The target was an Activator of Hsp90 ATPase homologue 1/2-like C-terminal domain-containing protein, possibly a single domain of it, with this sequence: MGFPDRIERTVELAHPPEKVWTAITTAEGLGTWFGNEARIDLRPGGEAWLRWDEGGSQQLRVERVERPRIFGFTWQIYGLPAEDPRRTYVEFTLEPTGAGTRLTVVETGFAQLADDEHKTAHSGNVDGWAQELGELVTYLDAA

The starting binder was a nanobody: QVQLQESGGGLVQPGGSLRLSCAASGTDIAGKHMGWYRQAPGKERELVASIHPFVPPKYAESVEGRFTISRDNVKNTLYLQMNSLKPEDTAMYYCRDIKTDSWGQGTQVTVSS

The predicted pose of the binder on its target:
Amino acid sequence: MGFPDRIERTVELAHPPEKVWTAITTAEGLGTWFGNEARIDLRPGGEAWLRWDEGGSQQLRVERVERPRIFGFTWQIYGLPAEDPRRTYVEFTLEPTGAGTRLTVVETGFAQLADDEHKTAHSGNVDGWAQELGELVTYLDAA
Amino acid sequence: QVQLQESGGGLVQPGGSLRLSCAASGTDIAGKHMGWYRQAPGKERELVASIHPFVPPKYAESVEGRFTISRDNVKNTLYLQMNSLKPEDTAMYYCRDIKTDSWGQGTQVTVSS
Repeated sequence: MGFPDRIERTVELAHPPEKVWTAITTAEGLGTWFGNEARIDLRPGGEAWLRWDEGGSQQLRVERVERPRIFGFTWQIYGLPAEDPRRTYVEFTLEPTGAGTRLTVVETGFAQLADDEHKTAHSGNVDGWAQELGELVTYLDAA
Repeated sequence: QVQLQESGGGLVQPGGSLRLSCAASGTDIAGKHMGWYRQAPGKERELVASIHPFVPPKYAESVEGRFTISRDNVKNTLYLQMNSLKPEDTAMYYCRDIKTDSWGQGTQVTVSS
């Protein structure tokens, strides 16, 4: 079985897993590299959200928390109305690599969507993850 | 370094259409937080439309349904399609990379009979 409804990106970070964990699971981290403001109740079933200046917001539901290795959540699907109940699942996995971390993000659930919606959501989120993971690198490197 | 260059403005009659372009260099615009802003004489610069990762584009209420923001990742260019233009759309239009607060020089749109 391939991953026709899947996005996967891996990035090599020159930072230990504990630092990366903090960046991806705290309001301060998420509200800096990912959005402009964030809140998170970091427990399975907890609520979270992100807001972008001059833009919209995203509602998240925390699904998995296995510190410092796995952080997973569901959220609204790009291209659909805000009240649409369908969600995709995003999972970050952190693997130690000596002095650094290999971070993998996987997003699944696009197969719920009709062809036009699927293309819009999948391609948009592919671009979004490419951009935002680059910002995570910049945040962690904090030069 | 990010550089943004707007084009496509001009004089158009009410009801007409224009497509503005914003060519980017020094960065890849795919997935970036980008916006079109406008400033009429004597007024403050205002958001017209923005495009962000993971959320739908946002539009000023006054242009919703008439304007469409989009991007072409191959050409590294942001667009604003403006339909059903009105005299009150007359303004200097600016492209912005929102997260870096980088602006283009602007392109003039004038809607007049």

The site combined an acidic target loop (Asp53, Glu54), neighbouring strands (Trp52, Gly55, Gln58, Trp75) and helices bearing Phe34, Trp129, Gln131, Glu132 and Glu135. Numbering is sequential along each chain rather than by an antibody scheme, and residues below are the binder's unless assigned to the target. All structures and changes in binding were computed, not measured. Each step modified the parent, the best design up to that point.

The first step combined K32L in CDR1 with S50Q in CDR2, and predicted affinity decreased sharply. Lys32 had only grazed target Gln131, while Ser50 had hydrogen-bonded to the backbone of target Glu54. The variant could not be placed reliably, so its contacts offered no explanation.

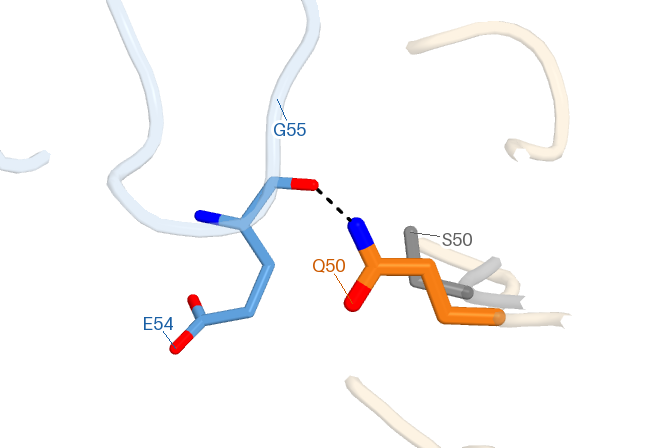
S50Q beside target Glu54 and Gly55, with the old side chain gray, the new one orange and target residues blue. These views use one predicted model apiece and draw its polar contacts as dashes; only those that persist from model to model count as bonds in the text.

K32R with H52F increased predicted affinity, and this variant became the parent. Arg32 formed a hydrogen bond to target Gln131. In CDR2, Phe52 gave up histidine's bond to the target Glu54 backbone but lay against target Trp52, Glu54 and Gly55. Arginine's reach, the broader packing, or both may have helped.

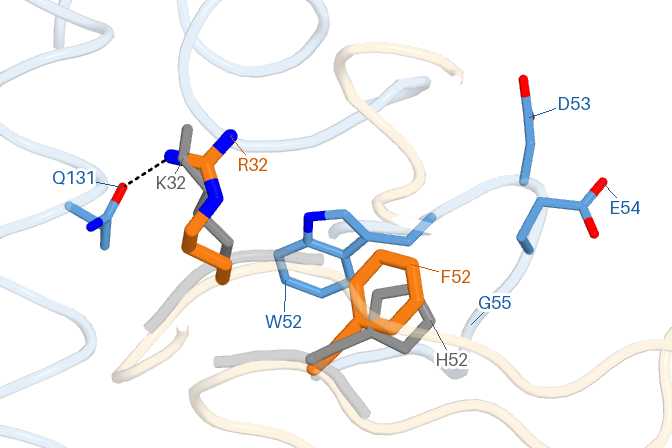
H52F and K32R with target Trp52, Glu54, Gly55 and Gln131.

Predicted affinity increased with K58Y in CDR2 and I98A in CDR3, and both were kept. Tyr58 retained lysine's contact with target Gly55 and added target Glu54, which Ala98, unlike isoleucine, no longer reached. His33 in CDR1 traded a hydrogen bond to target Glu132 for one to the target Asp53 backbone, suggesting a better fit around the acidic loop.

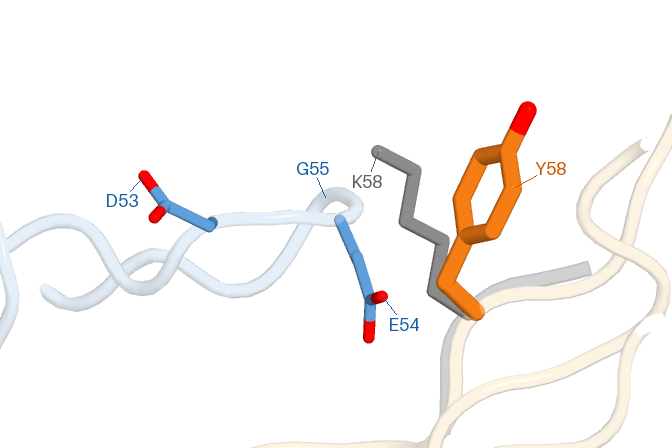
K58Y beside target Asp53, Glu54 and Gly55.

The next step, F52L with Y58K, decreased predicted affinity and was discarded. Leu52 still met target Trp52 and Gly55, but neither new side chain packed against target Glu54. The aromatic rings had probably covered the loop more fully.

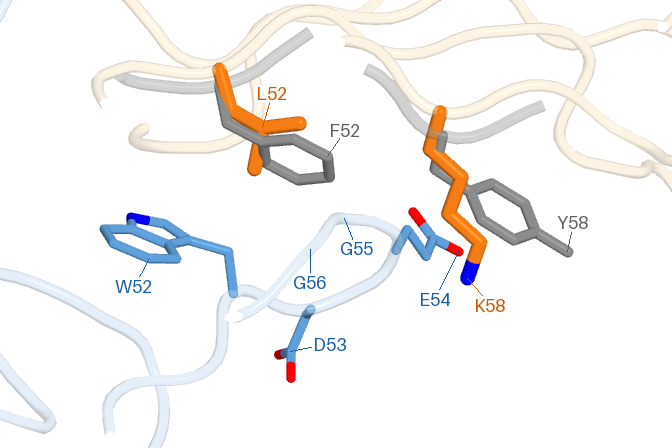
F52L and Y58K along target Trp52 to Gly56.

F54R and V55P, adjacent in CDR2, caused a large decrease in predicted affinity. Phe54 had nestled among target Phe34, Trp75 and Trp129, and Val55 had rested on target Trp52 and Gln58. No dependable binding mode remained. A charge in this aromatic pocket, or proline's constraint on the backbone, could have been responsible.

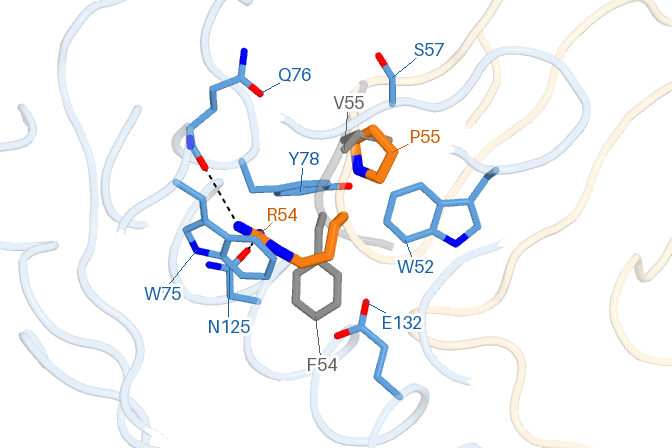
F54R and V55P with target Trp52, Trp75, Asn125 and Glu132.

With F52H and P53E, predicted affinity fell steeply. His52 made only glancing contact where phenylalanine had packed along the target loop. Glu53 kept proline's neighbours, target Trp52 and Glu132, but brought a negative charge close to the latter, a likely source of repulsion.

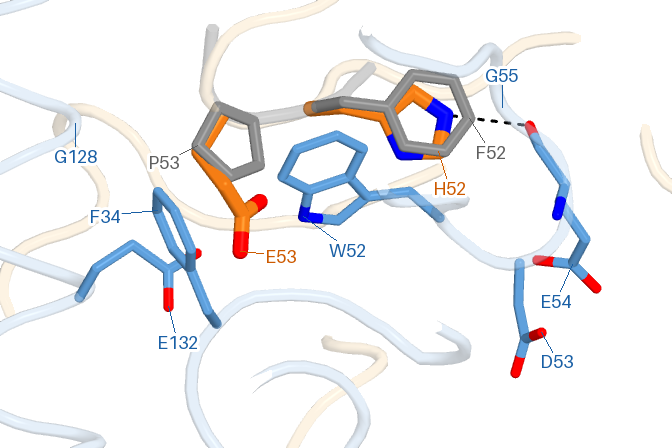
F52H and P53E near target Trp52, Glu54 and Glu132.

The CDR1 substitutions G31S and R32K greatly decreased predicted affinity. Ser31, like glycine, hardly met the target. Lys32 stayed against target Gln131 without arginine's hydrogen bond, and the backbone of Asp28 lost its bond to the same residue. These chemically modest changes appeared to loosen CDR1 from the helix.

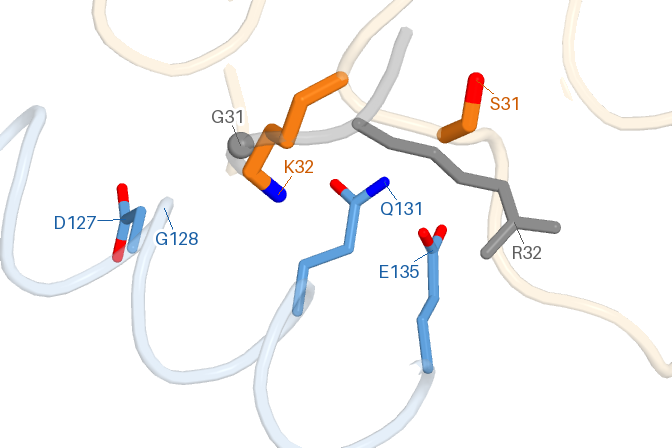
R32K and G31S beside target Asp127, Gly128, Gln131 and Glu135.

A large decrease in predicted affinity followed S50D and R96T. Ser50 had hydrogen-bonded to target Glu54, and Arg96 in CDR3 had formed a salt bridge with it. Both interactions vanished. Removing a positive charge while adding a negative one plausibly made this surface inhospitable to the glutamate.

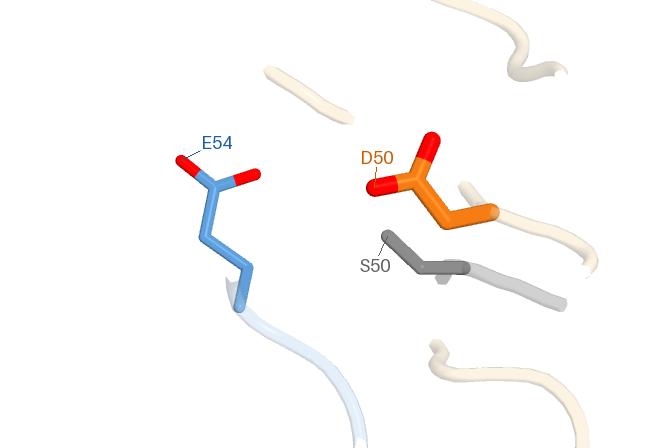
S50D beside target Glu54.

Pairing G31S with F54P decreased predicted affinity sharply. Gly31 had been peripheral, whereas Phe54 had occupied the target's aromatic pocket, which proline's small ring would be unlikely to fill. The modelled complex was too uncertain to confirm this.

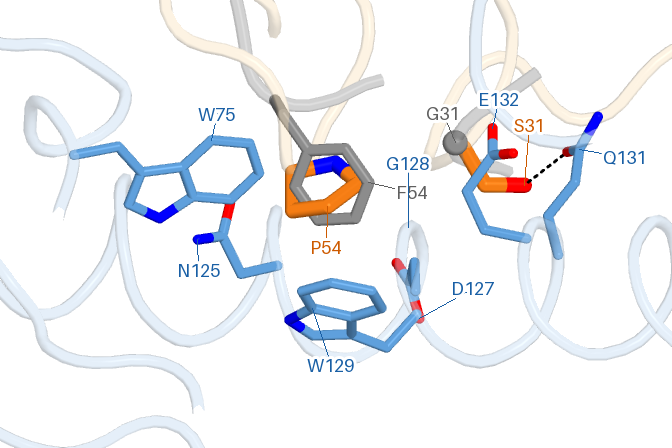
F54P and G31S with target Trp75, Gly128, Trp129 and Gln131.

D28N together with Y58N increased predicted affinity, giving a new parent. Asn58 replaced tyrosine's packing against target Glu54 with a hydrogen bond to its backbone, while still touching target Gly55. In CDR1, Asn28 preserved the backbone bond to target Gln131 and removed a negative charge, which may have suited the acidic site. The contributions could not be separated.

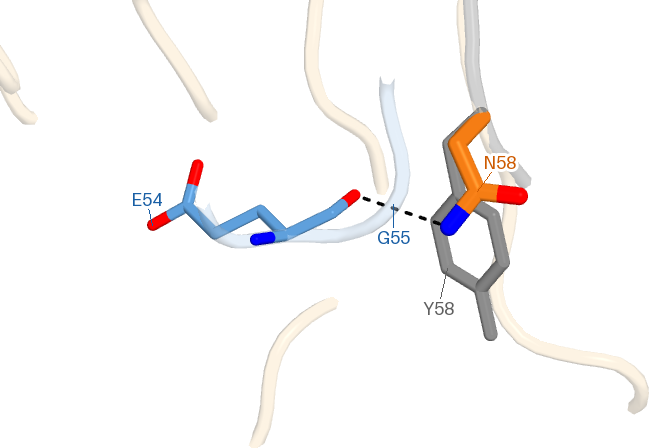
Y58N beside target Glu54 and Gly55.

Predicted affinity dropped far below that of the parent with F52I and N58T. Ile52 lost the ring's contacts with target Gly55 and Gly56, and Thr58 lacked asparagine's bond to the target Glu54 backbone. Framework Tyr37 also lost its hydrogen bond to that glutamate. The β-branched side chains seemed to follow the loop less closely.

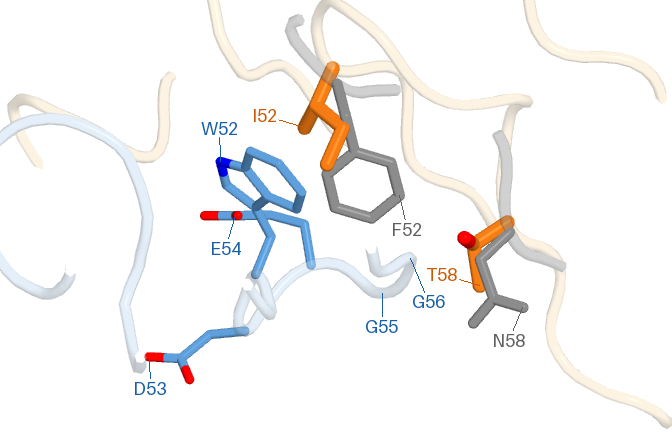
F52I and N58T along target Trp52 to Gly56.

P53G and F54L brought a steep decrease in predicted affinity. Pro53 had lain against target Trp52 and Glu132, next to Phe54 in its pocket, and the variant had no credible placement. Glycine may have made CDR2 too flexible, or leucine, though hydrophobic, may have been a poor substitute for a flat ring.

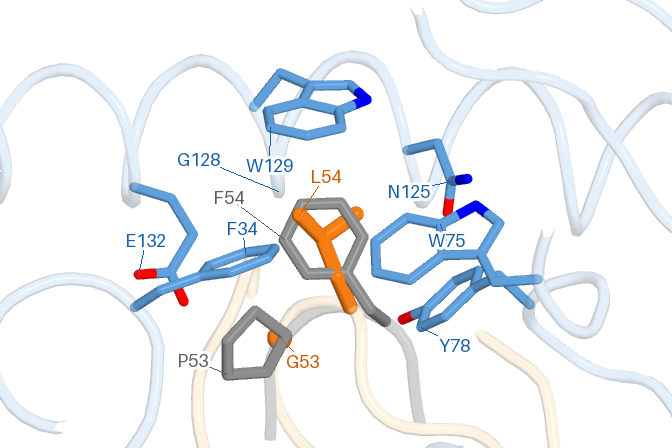
F54L and P53G among target Phe34, Trp75, Trp129 and Glu132.

When S50L was combined with V55R, predicted affinity decreased greatly. Leu50 touched target Glu54 but could not supply serine's hydrogen bond, and His33 lost its bonds to the same loop. Arg55 gained a bond to the target Ser57 backbone, apparently too little to compensate.

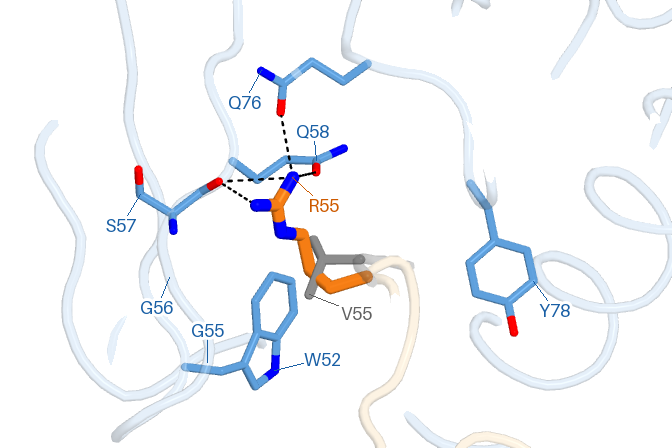
V55R near target Trp52, Ser57 and Gln58.

R32F with F54Y also decreased predicted affinity sharply, leaving the binding geometry uncertain. Phenylalanine could reproduce neither the hydrogen bond from Arg32 to target Gln131 nor its salt bridge with target Glu135. Tyr54 added a hydroxyl that the pocket may not have accommodated, although this pairing did not establish that.

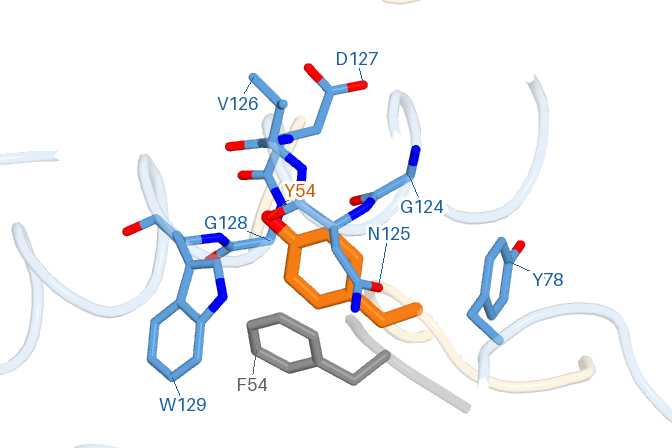
F54Y, overlaid on the parent's pose, near target Tyr78, Asn125, Gly128 and Trp129.

The step introducing H33N and N58K gave much lower predicted affinity. Asn33 remained against target Trp52 but lost histidine's hydrogen bonds to target Asp53 and Glu54, and Lys58 kept only the contact with target Gly55. Added positive charge near the acidic loop seemed unable to replace specific bonds.

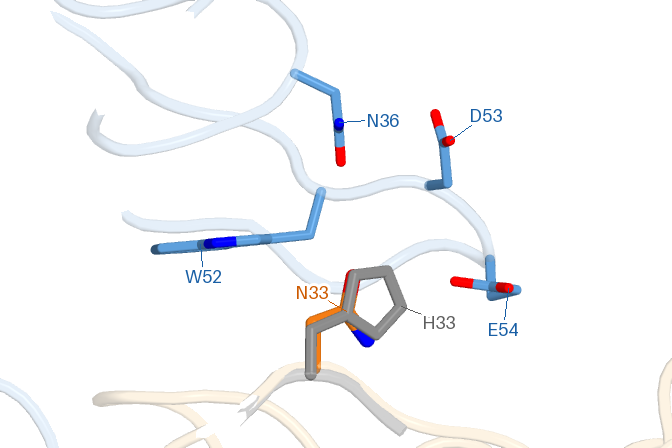
H33N beside target Asn36, Trp52, Asp53 and Glu54.

Predicted affinity decreased heavily with A30Y and F52R. Ala30 in CDR1 had sat against target Asp127, where tyrosine may have been too bulky, while arginine may have fitted the target loop less well than Phe52. No trustworthy complex emerged to distinguish these possibilities.

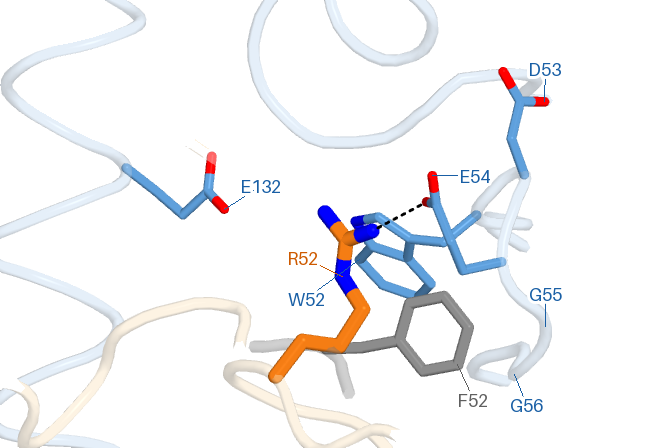
F52R with target Trp52 to Gly56 and Glu132.

N58Y and K99F produced a large decrease in predicted affinity. Tyr58 again packed on the target loop without asparagine's hydrogen bond. In CDR3, Phe99 kept contact with target Glu135 but forfeited lysine's salt bridge to target Glu132. CDR1 also lost hydrogen bonds to target Gln131, suggesting a wider disturbance along the helix.

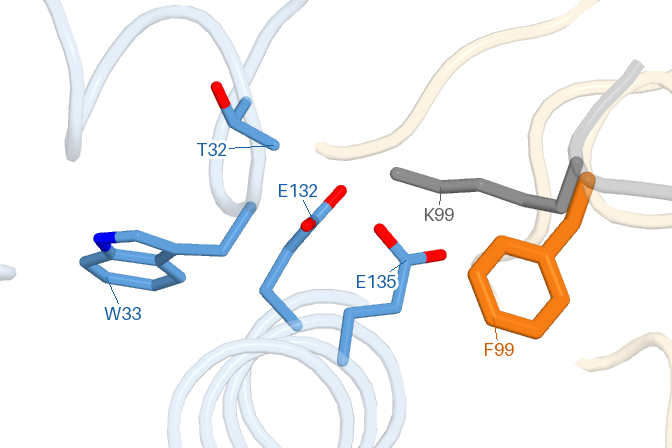
K99F near target Thr32, Trp33, Glu132 and Glu135.

The best design overall carried D28N, K32R, H52F, K58N (by way of tyrosine) and I98A. Its interface was modelled with confidence, and its predicted affinity was far higher than that of the starting nanobody. Its sequence was: QVQLQESGGGLVQPGGSLRLSCAASGTNIAGRHMGWYRQAPGKERELVASIFPFVPPNYAESVEGRFTISRDNVKNTLYLQMNSLKPEDTAMYYCRDAKTDSWGQGTQVTVSS

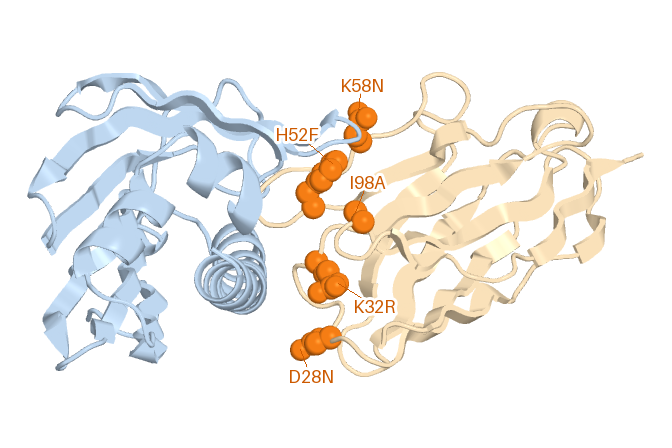
The final complex, with the target pale blue, the binder pale orange and side chains that differ from the start as orange spheres.

For this target, the predictions favored a hydrophobic CDR2 core: Phe54 in the pocket of target Phe34, Trp75 and Trp129, with Phe52, Pro53 and Val55 around target Trp52. They favored surrounding target Glu54 with hydrogen-bonding side chains at His33, Tyr37, Ser50 and Asn58, and a positive charge at Arg96. Along the helix, the preferred design had a small Ala30, Arg32 reaching target Gln131 and Glu135, and Lys99 paired with target Glu132.

Because substitutions came in pairs, these individual preferences remained inferences. The changes to avoid, as predicted, were replacing either CDR2 phenylalanine, placing acidic side chains at positions 50 or 53 near the target's glutamates, and exchanging the polar partners at positions 32, 50 or 99 for purely hydrophobic ones.